# Tuning a minibinder against an MmcQ/YjbR family protein

The target is a DNA-binding protein of the MmcQ/YjbR family, from the Terrabacteria group.

Target sequence: MHIAVLTALKEYCLAKKGARPDHPFGPQPLVIKVGSKMFALLGISNGVAFISLKCDPFLAESLRQQYPAVKPGYYLNKTHWNTIHIDGTISEEELKSMIDHSYELVYKKLTRAEKEALDAADAVPADEPTHGSADHE

Starting binder sequence: FLEVFIESLKALLAFFAEQMRRVGNDPEKRRRVWKMFKEMVADQLEDFEDDLAAAAAAEEEEEEEEQ

Predicted structure:
Amino acid sequence: MHIAVLTALKEYCLAKKGARPDHPFGPQPLVIKVGSKMFALLGISNGVAFISLKCDPFLAESLRQQYPAVKPGYYLNKTHWNTIHIDGTISEEELKSMIDHSYELVYKKLTRAEKEALDAADAVPADEPTHGSADHE
Amino acid sequence: FLEVFIESLKALLAFFAEQMRRVGNDPEKRRRVWKMFKEMVADQLEDFEDDLAAAAAAEEEEEEEEQ
Repeated sequence: MHIAVLTALKEYCLAKKGARPDHPFGPQPLVIKVGSKMFALLGISNGVAFISLKCDPFLAESLRQQYPAVKPGYYLNKTHWNTIHIDGTISEEELKSMIDHSYELVYKKLTRAEKEALDAADAVPADEPTHGSADHE
Repeated sequence: FLEVFIESLKALLAFFAEQMRRVGNDPEKRRRVWKMFKEMVADQLEDFEDDLAAAAAAEEEEEEEEQ
């Protein structure tokens, strides 16, 4: 079980602009949202750590063919979501790239009001972190 | 993609039923599970609507090319 990787992915998700955690089902899965929408679910299933992410349907199918650890989403639309087992076969760097993709797809679907609210919250200087919040990529 | 959508909803319903059983009779926990279930259903509906719109757009492009 790759708990350290799962923790790193959780932190990476939460560093995204406007990301917030929610525990609607108790300790797991952890749901991570931006605005009113989910972009990541993290948990453990049958002793295996996993992360579920939204993905372009064509890319999602391609990833499933390329990586045995990538499965159709467990609890979400199986055309648009993948569940990725954290079993050591996919690098942390690649997992973070998949997180970026999911966040971007979901962010694009936010209403204008939601995006404006996120921009206003991000502009608060008193809690400005200097790590992992750069506007690159 | 209708069959995949139905399969996705079936999996969500089974998950919801299990989560409601796990939280028992705690009204606050039941309310939170219900709220999240509604959000997950809305997400699946939005995704299916995107699939329907994509299929319709592709069909319109074929008709224009034939004229």

All structures here are computer models, and all effects on binding are predicted from them, not measured.

## 1. Q19Y+M36W+D47Q

Could Q19Y+M36W+D47Q cost the binder some of its grip? Yes, the predicted grip loosens, so the starting design remains the parent sequence.

Originally, binder Q19 touches target F25, M36 nestles among target P24, F25, V31, K33 and M38, and D47 forms a salt bridge with target K54. Tryptophan may be too bulky, and glutamine lacks the charge, but the variant cannot be placed reliably enough to check either idea.

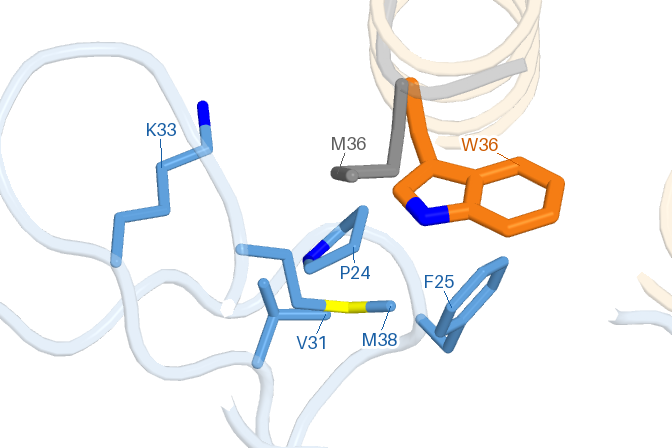
M36W beside target P24, F25, V31, K33 and M38, with the old side chain gray, the new one orange and target residues blue. These views use one predicted model apiece and draw its polar contacts as dashes; the text counts only contacts that most of the models share.

## 2. Q19S+K38L+D51S

Before you order Q19S+K38L+D51S, should you expect it to hurt binding? Yes, predicted binding suffers, and the variant is dropped.

Binder S19 still meets target F25, and binder position 38 makes no lasting contact. Binder S51 keeps the hydrogen bond to target H80 but no longer rests against it, a possible source of the loss.

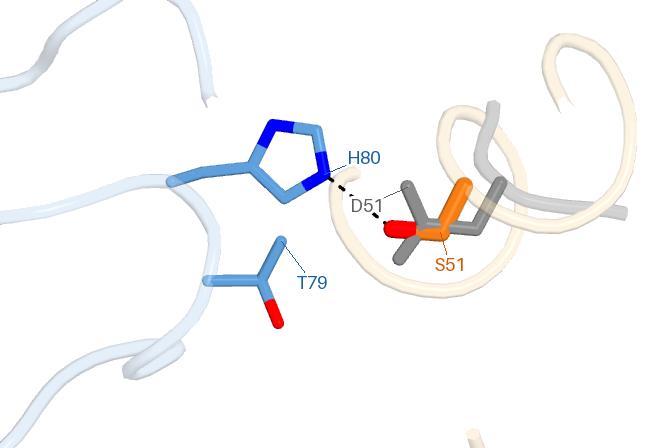
D51S beside target T79 and H80.

## 3. A11D+E66D

Would A11D+E66D count as affinity maturation? Yes, predicted affinity improves, and this variant becomes the parent sequence.

Binder A11 only grazes target Y74 and K78. D11 hydrogen-bonds to the target's Y75 backbone, forms a salt bridge with K78 and lies against both, while binder L12 gains contact with Y75. Binder position 66 stays off the interface, so the likelier cause is the carboxylate at 11, which suits both a backbone donor and a positive lysine.

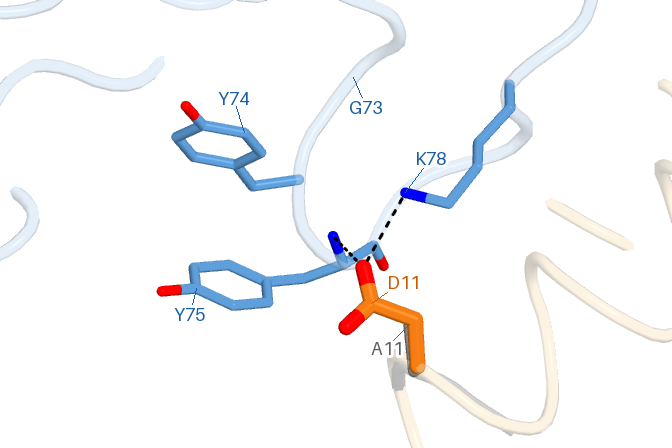
A11D beside target G73, Y74, Y75 and K78.

## 4. I6L+Q44R

Relative to the parent sequence, should I6L+Q44R raise or lower binding? Lower it sharply, the prediction says, so neither mutation is kept.

Binder position 6 has no steady partner. Binder R44 hydrogen-bonds to the target backbone at Y75 and L76 but gives up glutamine's contact with N77, while binder V4 and E7 lose target K78. A long, positive side chain may unsettle the fit along this loop.

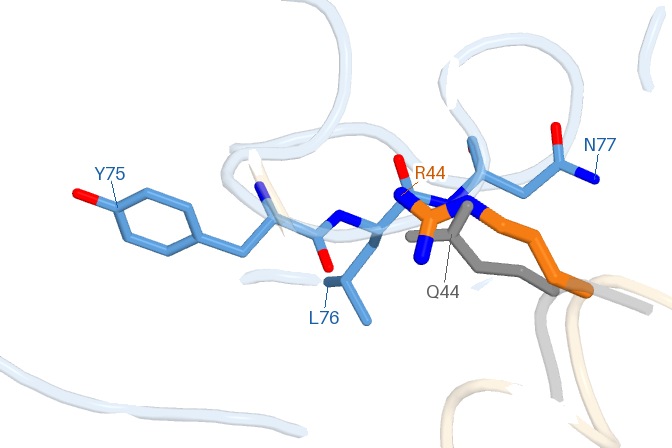
Q44R beside target Y75, L76 and N77.

## 5. D11E+M36A

Is D11E+M36A harmful or helpful to the complex? Neither: it is predicted to be roughly neutral, and the parent sequence stands.

Binder E11 preserves the bonds to target Y75 and K78. Binder A36 still touches target P24 and F25 but cannot reach V31, K33 or M38, suggesting that methionine's extra reach is dispensable.

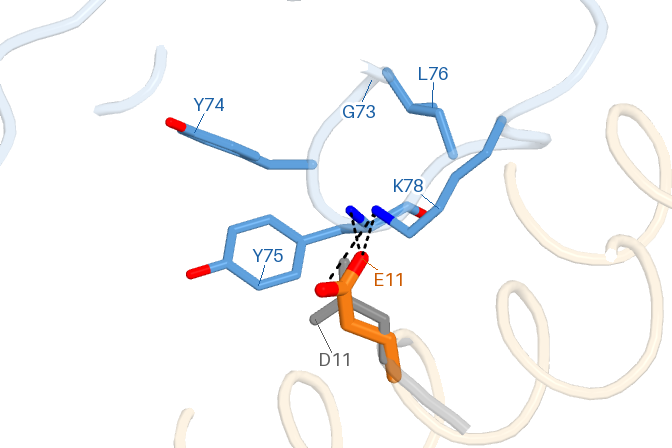
D11E beside target G73, Y74, Y75, L76 and K78.

## 6. E7K+D11L+D47L

Judge the E7K+D11L+D47L variant: does binding drop? Yes, it drops in the model, and the variant is set aside.

Binder L11 loses the polar bonds to target Y75 and K78, L47 loses the salt bridge to target K54, and K7 only brushes target K78. Stripping acids from a face that meets lysines plausibly explains the decline, though their shares cannot be separated.

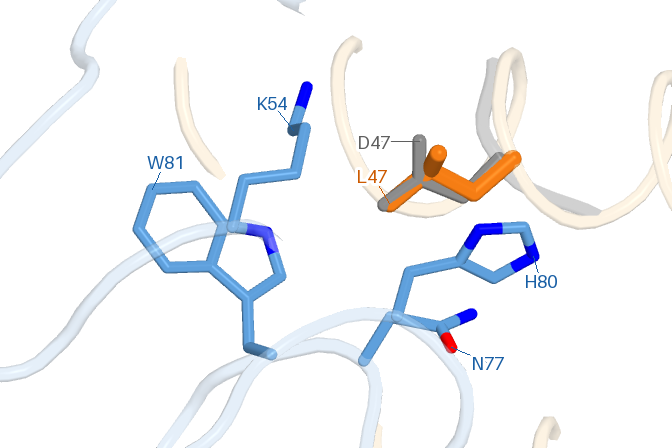
D47L beside target K54, N77, H80 and W81.

## 7. F1P+F48L+A57I

Could F1P+F48L+A57I loosen the binder's grip? No, the predicted grip tightens greatly, and all three mutations join the parent sequence.

The contacts do not explain this. Binder positions 1 and 57 have no stable partner, position 48 only skims target N77 before and after, and binder S8 even loses a hydrogen bond to the target's L76 backbone.

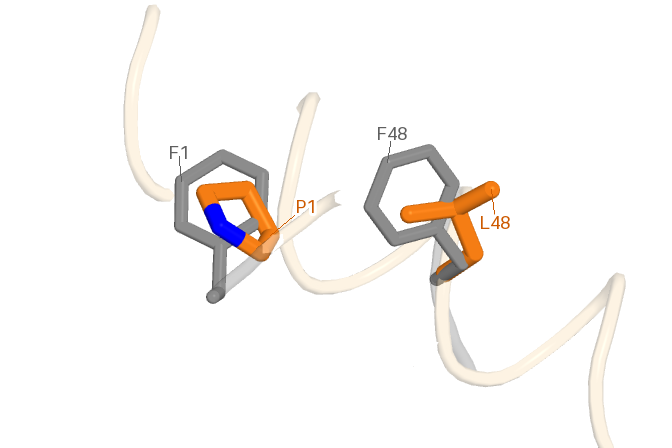
F48L and F1P, with no target residue near enough to draw.

## 8. D11F+E46D

If D11F+E46D goes on the order sheet, is binding likely to suffer? Yes, the predicted loss is large, and the parent sequence stays.

Binder D46 retains the salt bridge to target K37. Binder F11 leans on target K78 but can neither pair with its charge nor hydrogen-bond to Y75, which points to position 11 as the likelier problem.

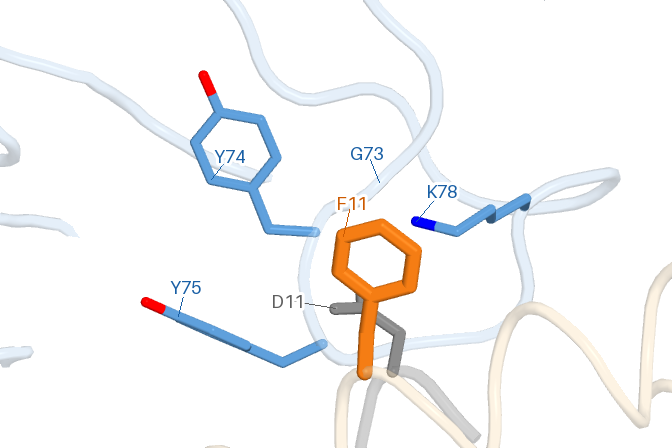
D11F beside target G73, Y74, Y75 and K78.

## 9. E7I+D43E+D47Q

Would E7I+D43E+D47Q mature affinity? No, it erodes predicted affinity and is not kept.

Binder I7 still touches target K78. However, binder D43 and D47 both form salt bridges with target K54, and neither replacement does; E43 also loses the hydrogen bond to target W81. Leaving that lysine without either partner may be the cost.

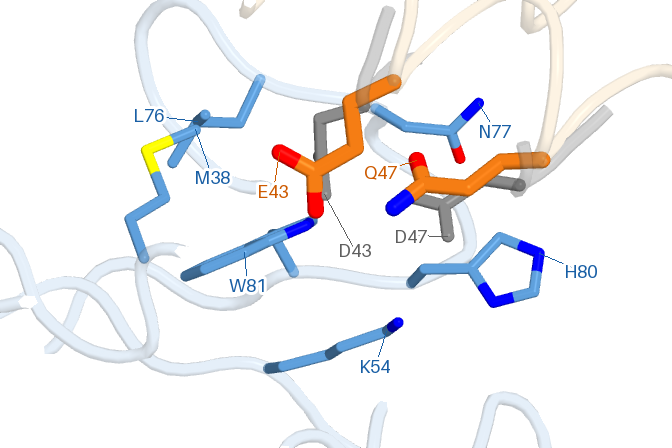
D47Q and D43E beside target M38, K54, L76, N77, H80 and W81.

## 10. F16Y+A55E

Would you expect F16Y+A55E to raise or lower binding? Neither: computed binding stays about level, and the parent sequence is retained.

Neither position engages the target steadily. Elsewhere, binder D43 loses its salt bridge with target K54, hinting that this particular link is not essential.

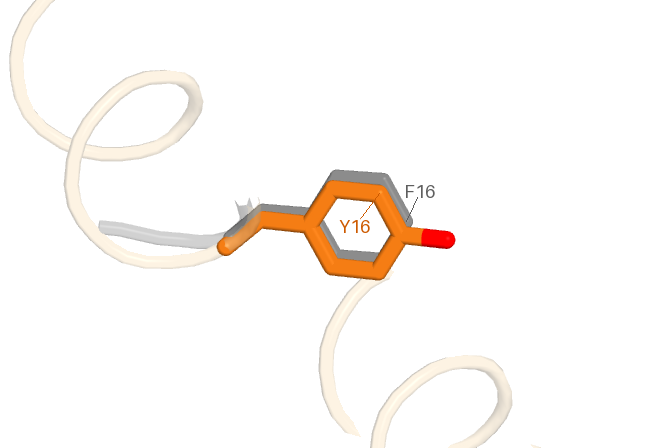
F16Y, with no target residue close enough to show.

## 11. D11E+R22K+R32Y

Does D11E+R22K+R32Y help or harm the complex? It is predicted to harm it, so the variant is discarded.

Binder R22 and R32 hydrogen-bond to the target backbone at F25 and H23, respectively. K22 loses its hold, while Y32 shifts to target D22 and P24. Since binder E11 keeps its polar bonds, the missing arginines are the stronger suspects.

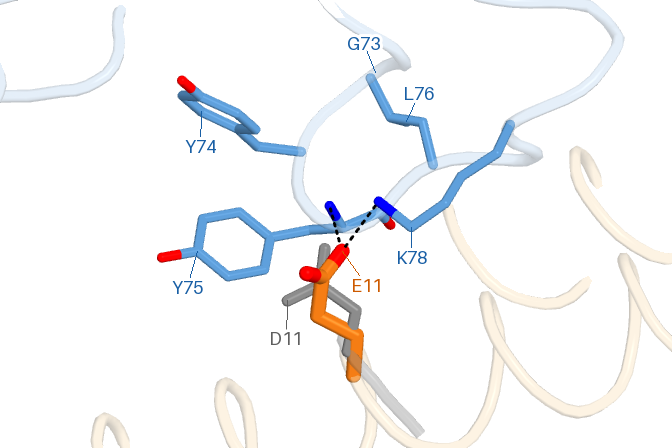
D11E near target G73, Y74, Y75, L76 and K78.

## 12. L12I+F15Q+D51S

Consider L12I+F15Q+D51S: does binding fall? Yes, predicted binding falls steeply, and the parent sequence carries on.

In the parent sequence, binder F15 sits among target F25, P29 and Y75, L12 touches target Y75, and D51 bonds to target H80. Polar glutamine probably suits that cluster of rings poorly, but the variant yields no trustworthy bound arrangement to inspect.

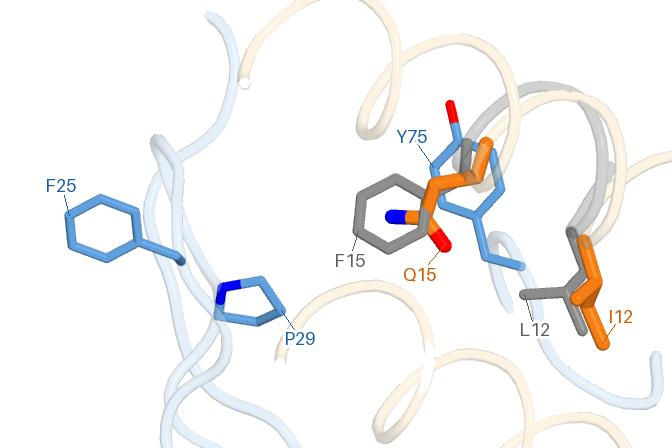
F15Q and L12I beside target F25, P29 and Y75.

## 13. I6R+D11E+M36A

Might I6R+D11E+M36A cost some grip? No, the modelled grip stays much as before, and the parent sequence is unchanged.

Binder R6 finds no lasting partner, E11 maintains the bonds to target Y75 and K78, and A36 holds on to target P24 and F25. As in variant 5, glutamate and alanine appear tolerable together.

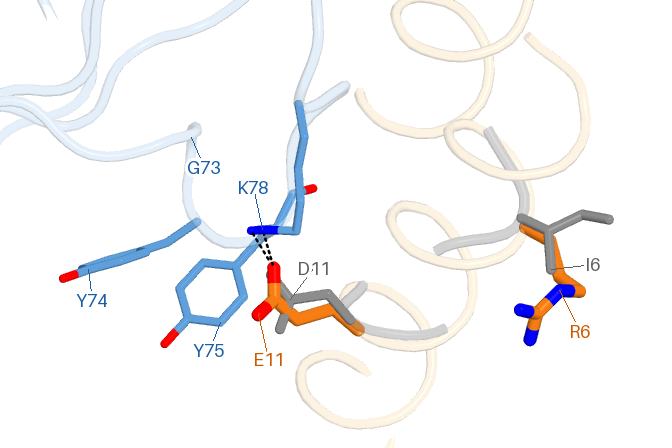
D11E and I6R, shown with target G73, Y74, Y75 and K78.

## 14. D11E+L12I

Before ordering D11E+L12I, would you expect it to hurt? Yes, computed binding weakens, so it is passed over.

Both new binder residues still reach target Y75, but binder Q44 trades its links to target Y75 and L76 for a hydrogen bond to N77, and binder E7 loses target K78. Isoleucine branches near the backbone and may shift the helices, although its effect is not isolated.

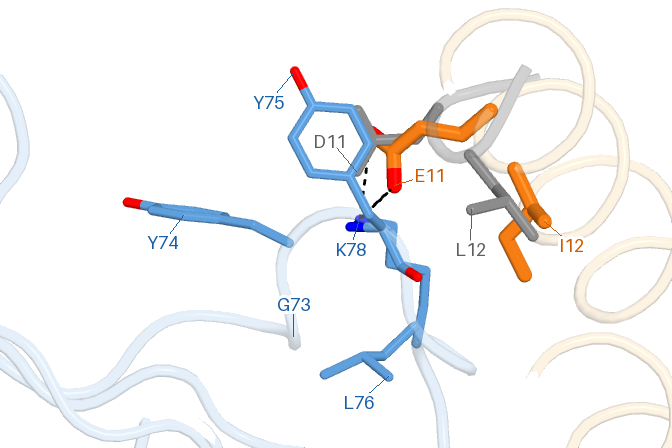
D11E and L12I beside target G73, Y74, Y75, L76 and K78.

## 15. F15Y+R22M

Is F15Y+R22M an affinity-maturing change? No, predicted affinity declines, and neither mutation advances.

Binder Y15 keeps target F25 and Y75 but loses P29, and M22 cannot replace arginine's hydrogen bond to the target's F25 backbone. Binder D11 also loses its bond to target Y75. Either the added hydroxyl or the missing arginine could be responsible.

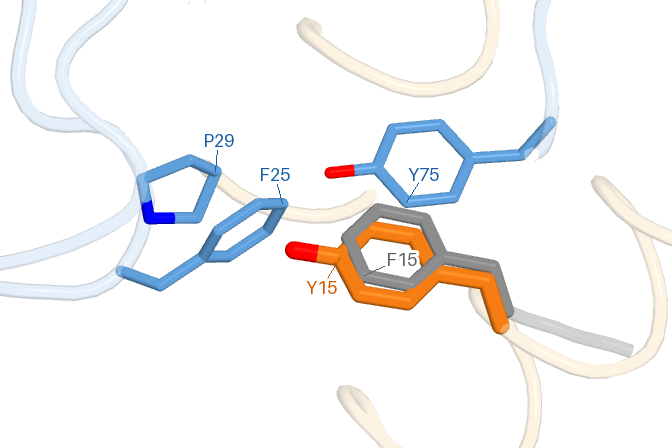
F15Y beside target F25, P29 and Y75.

## 16. V4T+D43E+Q44W

Against the parent sequence, should V4T+D43E+Q44W raise or lower binding? It is expected to lower it greatly, and it is rejected.

Binder T4 still meets target K78, but E43 loses the bonds to target K54 and W81, and W44 loses target Y75 and L76. As with arginine in variant 4, a larger residue at 44 may fit this loop poorly.

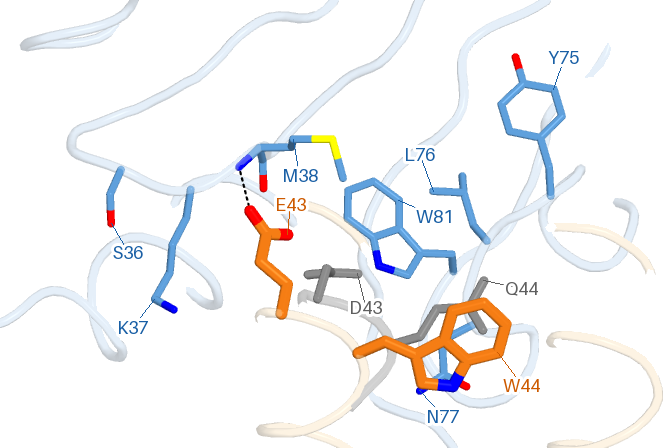
D43E and Q44W beside target S36, K37, M38, Y75, L76, N77 and W81.

## 17. V4L+F15M+V33A

Is V4L+F15M+V33A helpful or harmful? Very harmful, by prediction, so the parent sequence stays.

Binder L4 slips off target K78, M15 misses target P29, and L12 loses target Y75, while A33 still touches target F25. Flexible methionine may fill the ring cluster less well than phenylalanine, though any of the mutations could contribute.

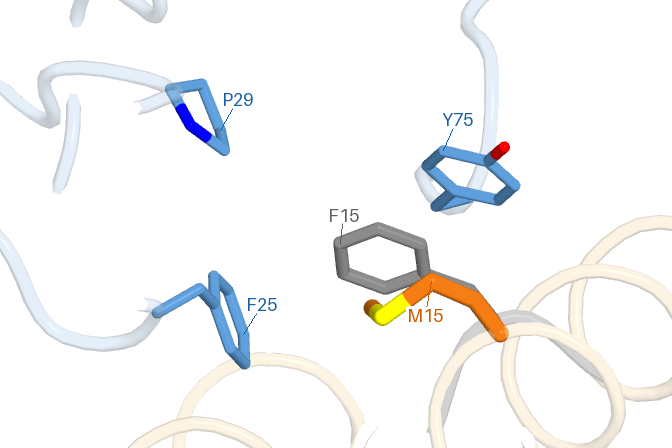
F15M beside target F25, P29 and Y75.

## 18. M36A+D43E

Weigh up M36A+D43E: does binding drop? No, predicted binding holds about steady, and the variant is not adopted.

Binder A36 again keeps target P24 and F25. Binder E43 leaves target M38, K54 and W81 for a salt bridge with K37. That new pairing, absent in variants 9 and 16, may compensate.

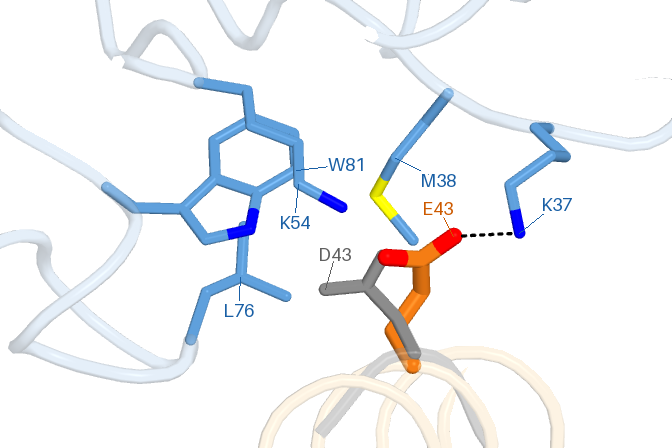
D43E beside target K37, M38, K54, L76 and W81.

## What this target wants

The best design carries A11D+E66D and F1P+F48L+A57I. It is predicted to bind far better than the start, with a confidently modelled interface.

Final binder sequence: PLEVFIESLKDLLAFFAEQMRRVGNDPEKRRRVWKMFKEMVADQLEDLEDDLAAAAIAEEEEEEEDQ

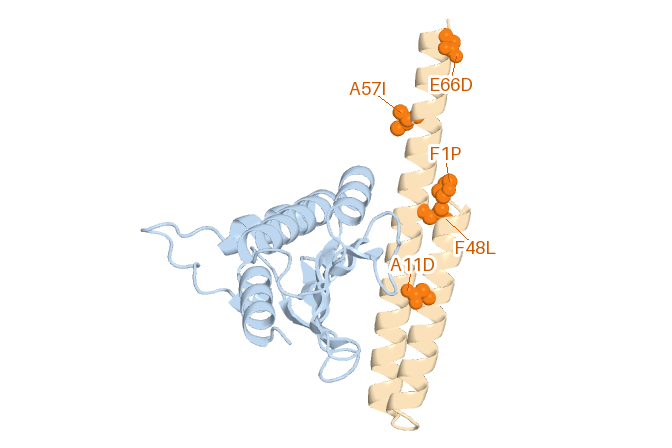
The final complex, with the target pale blue, the binder pale orange and side chains that differ from the start as orange spheres.

The predictions favor acidic binder residues facing the target's lysines, especially D11 at target K78 and the Y75 backbone, and D47 at target K54. Glutamate is tolerated at binder positions 11 and 43 in some combinations. They also favor binder F15 and L12 against the target's ring cluster, Q44 along the target's Y75 to N77 loop, and arginines at 22 and 32 for bonds to the target backbone. Binder position 36 accepts methionine or alanine. Binder P1, L48 and I57 are favored as a set, although their benefit is unexplained.

The predictions discourage hydrophobic residues at binder position 11, uncharged ones at 47, bulky ones at 44, and replacing F15. Because every variant combines mutations, these preferences for individual positions remain inferences.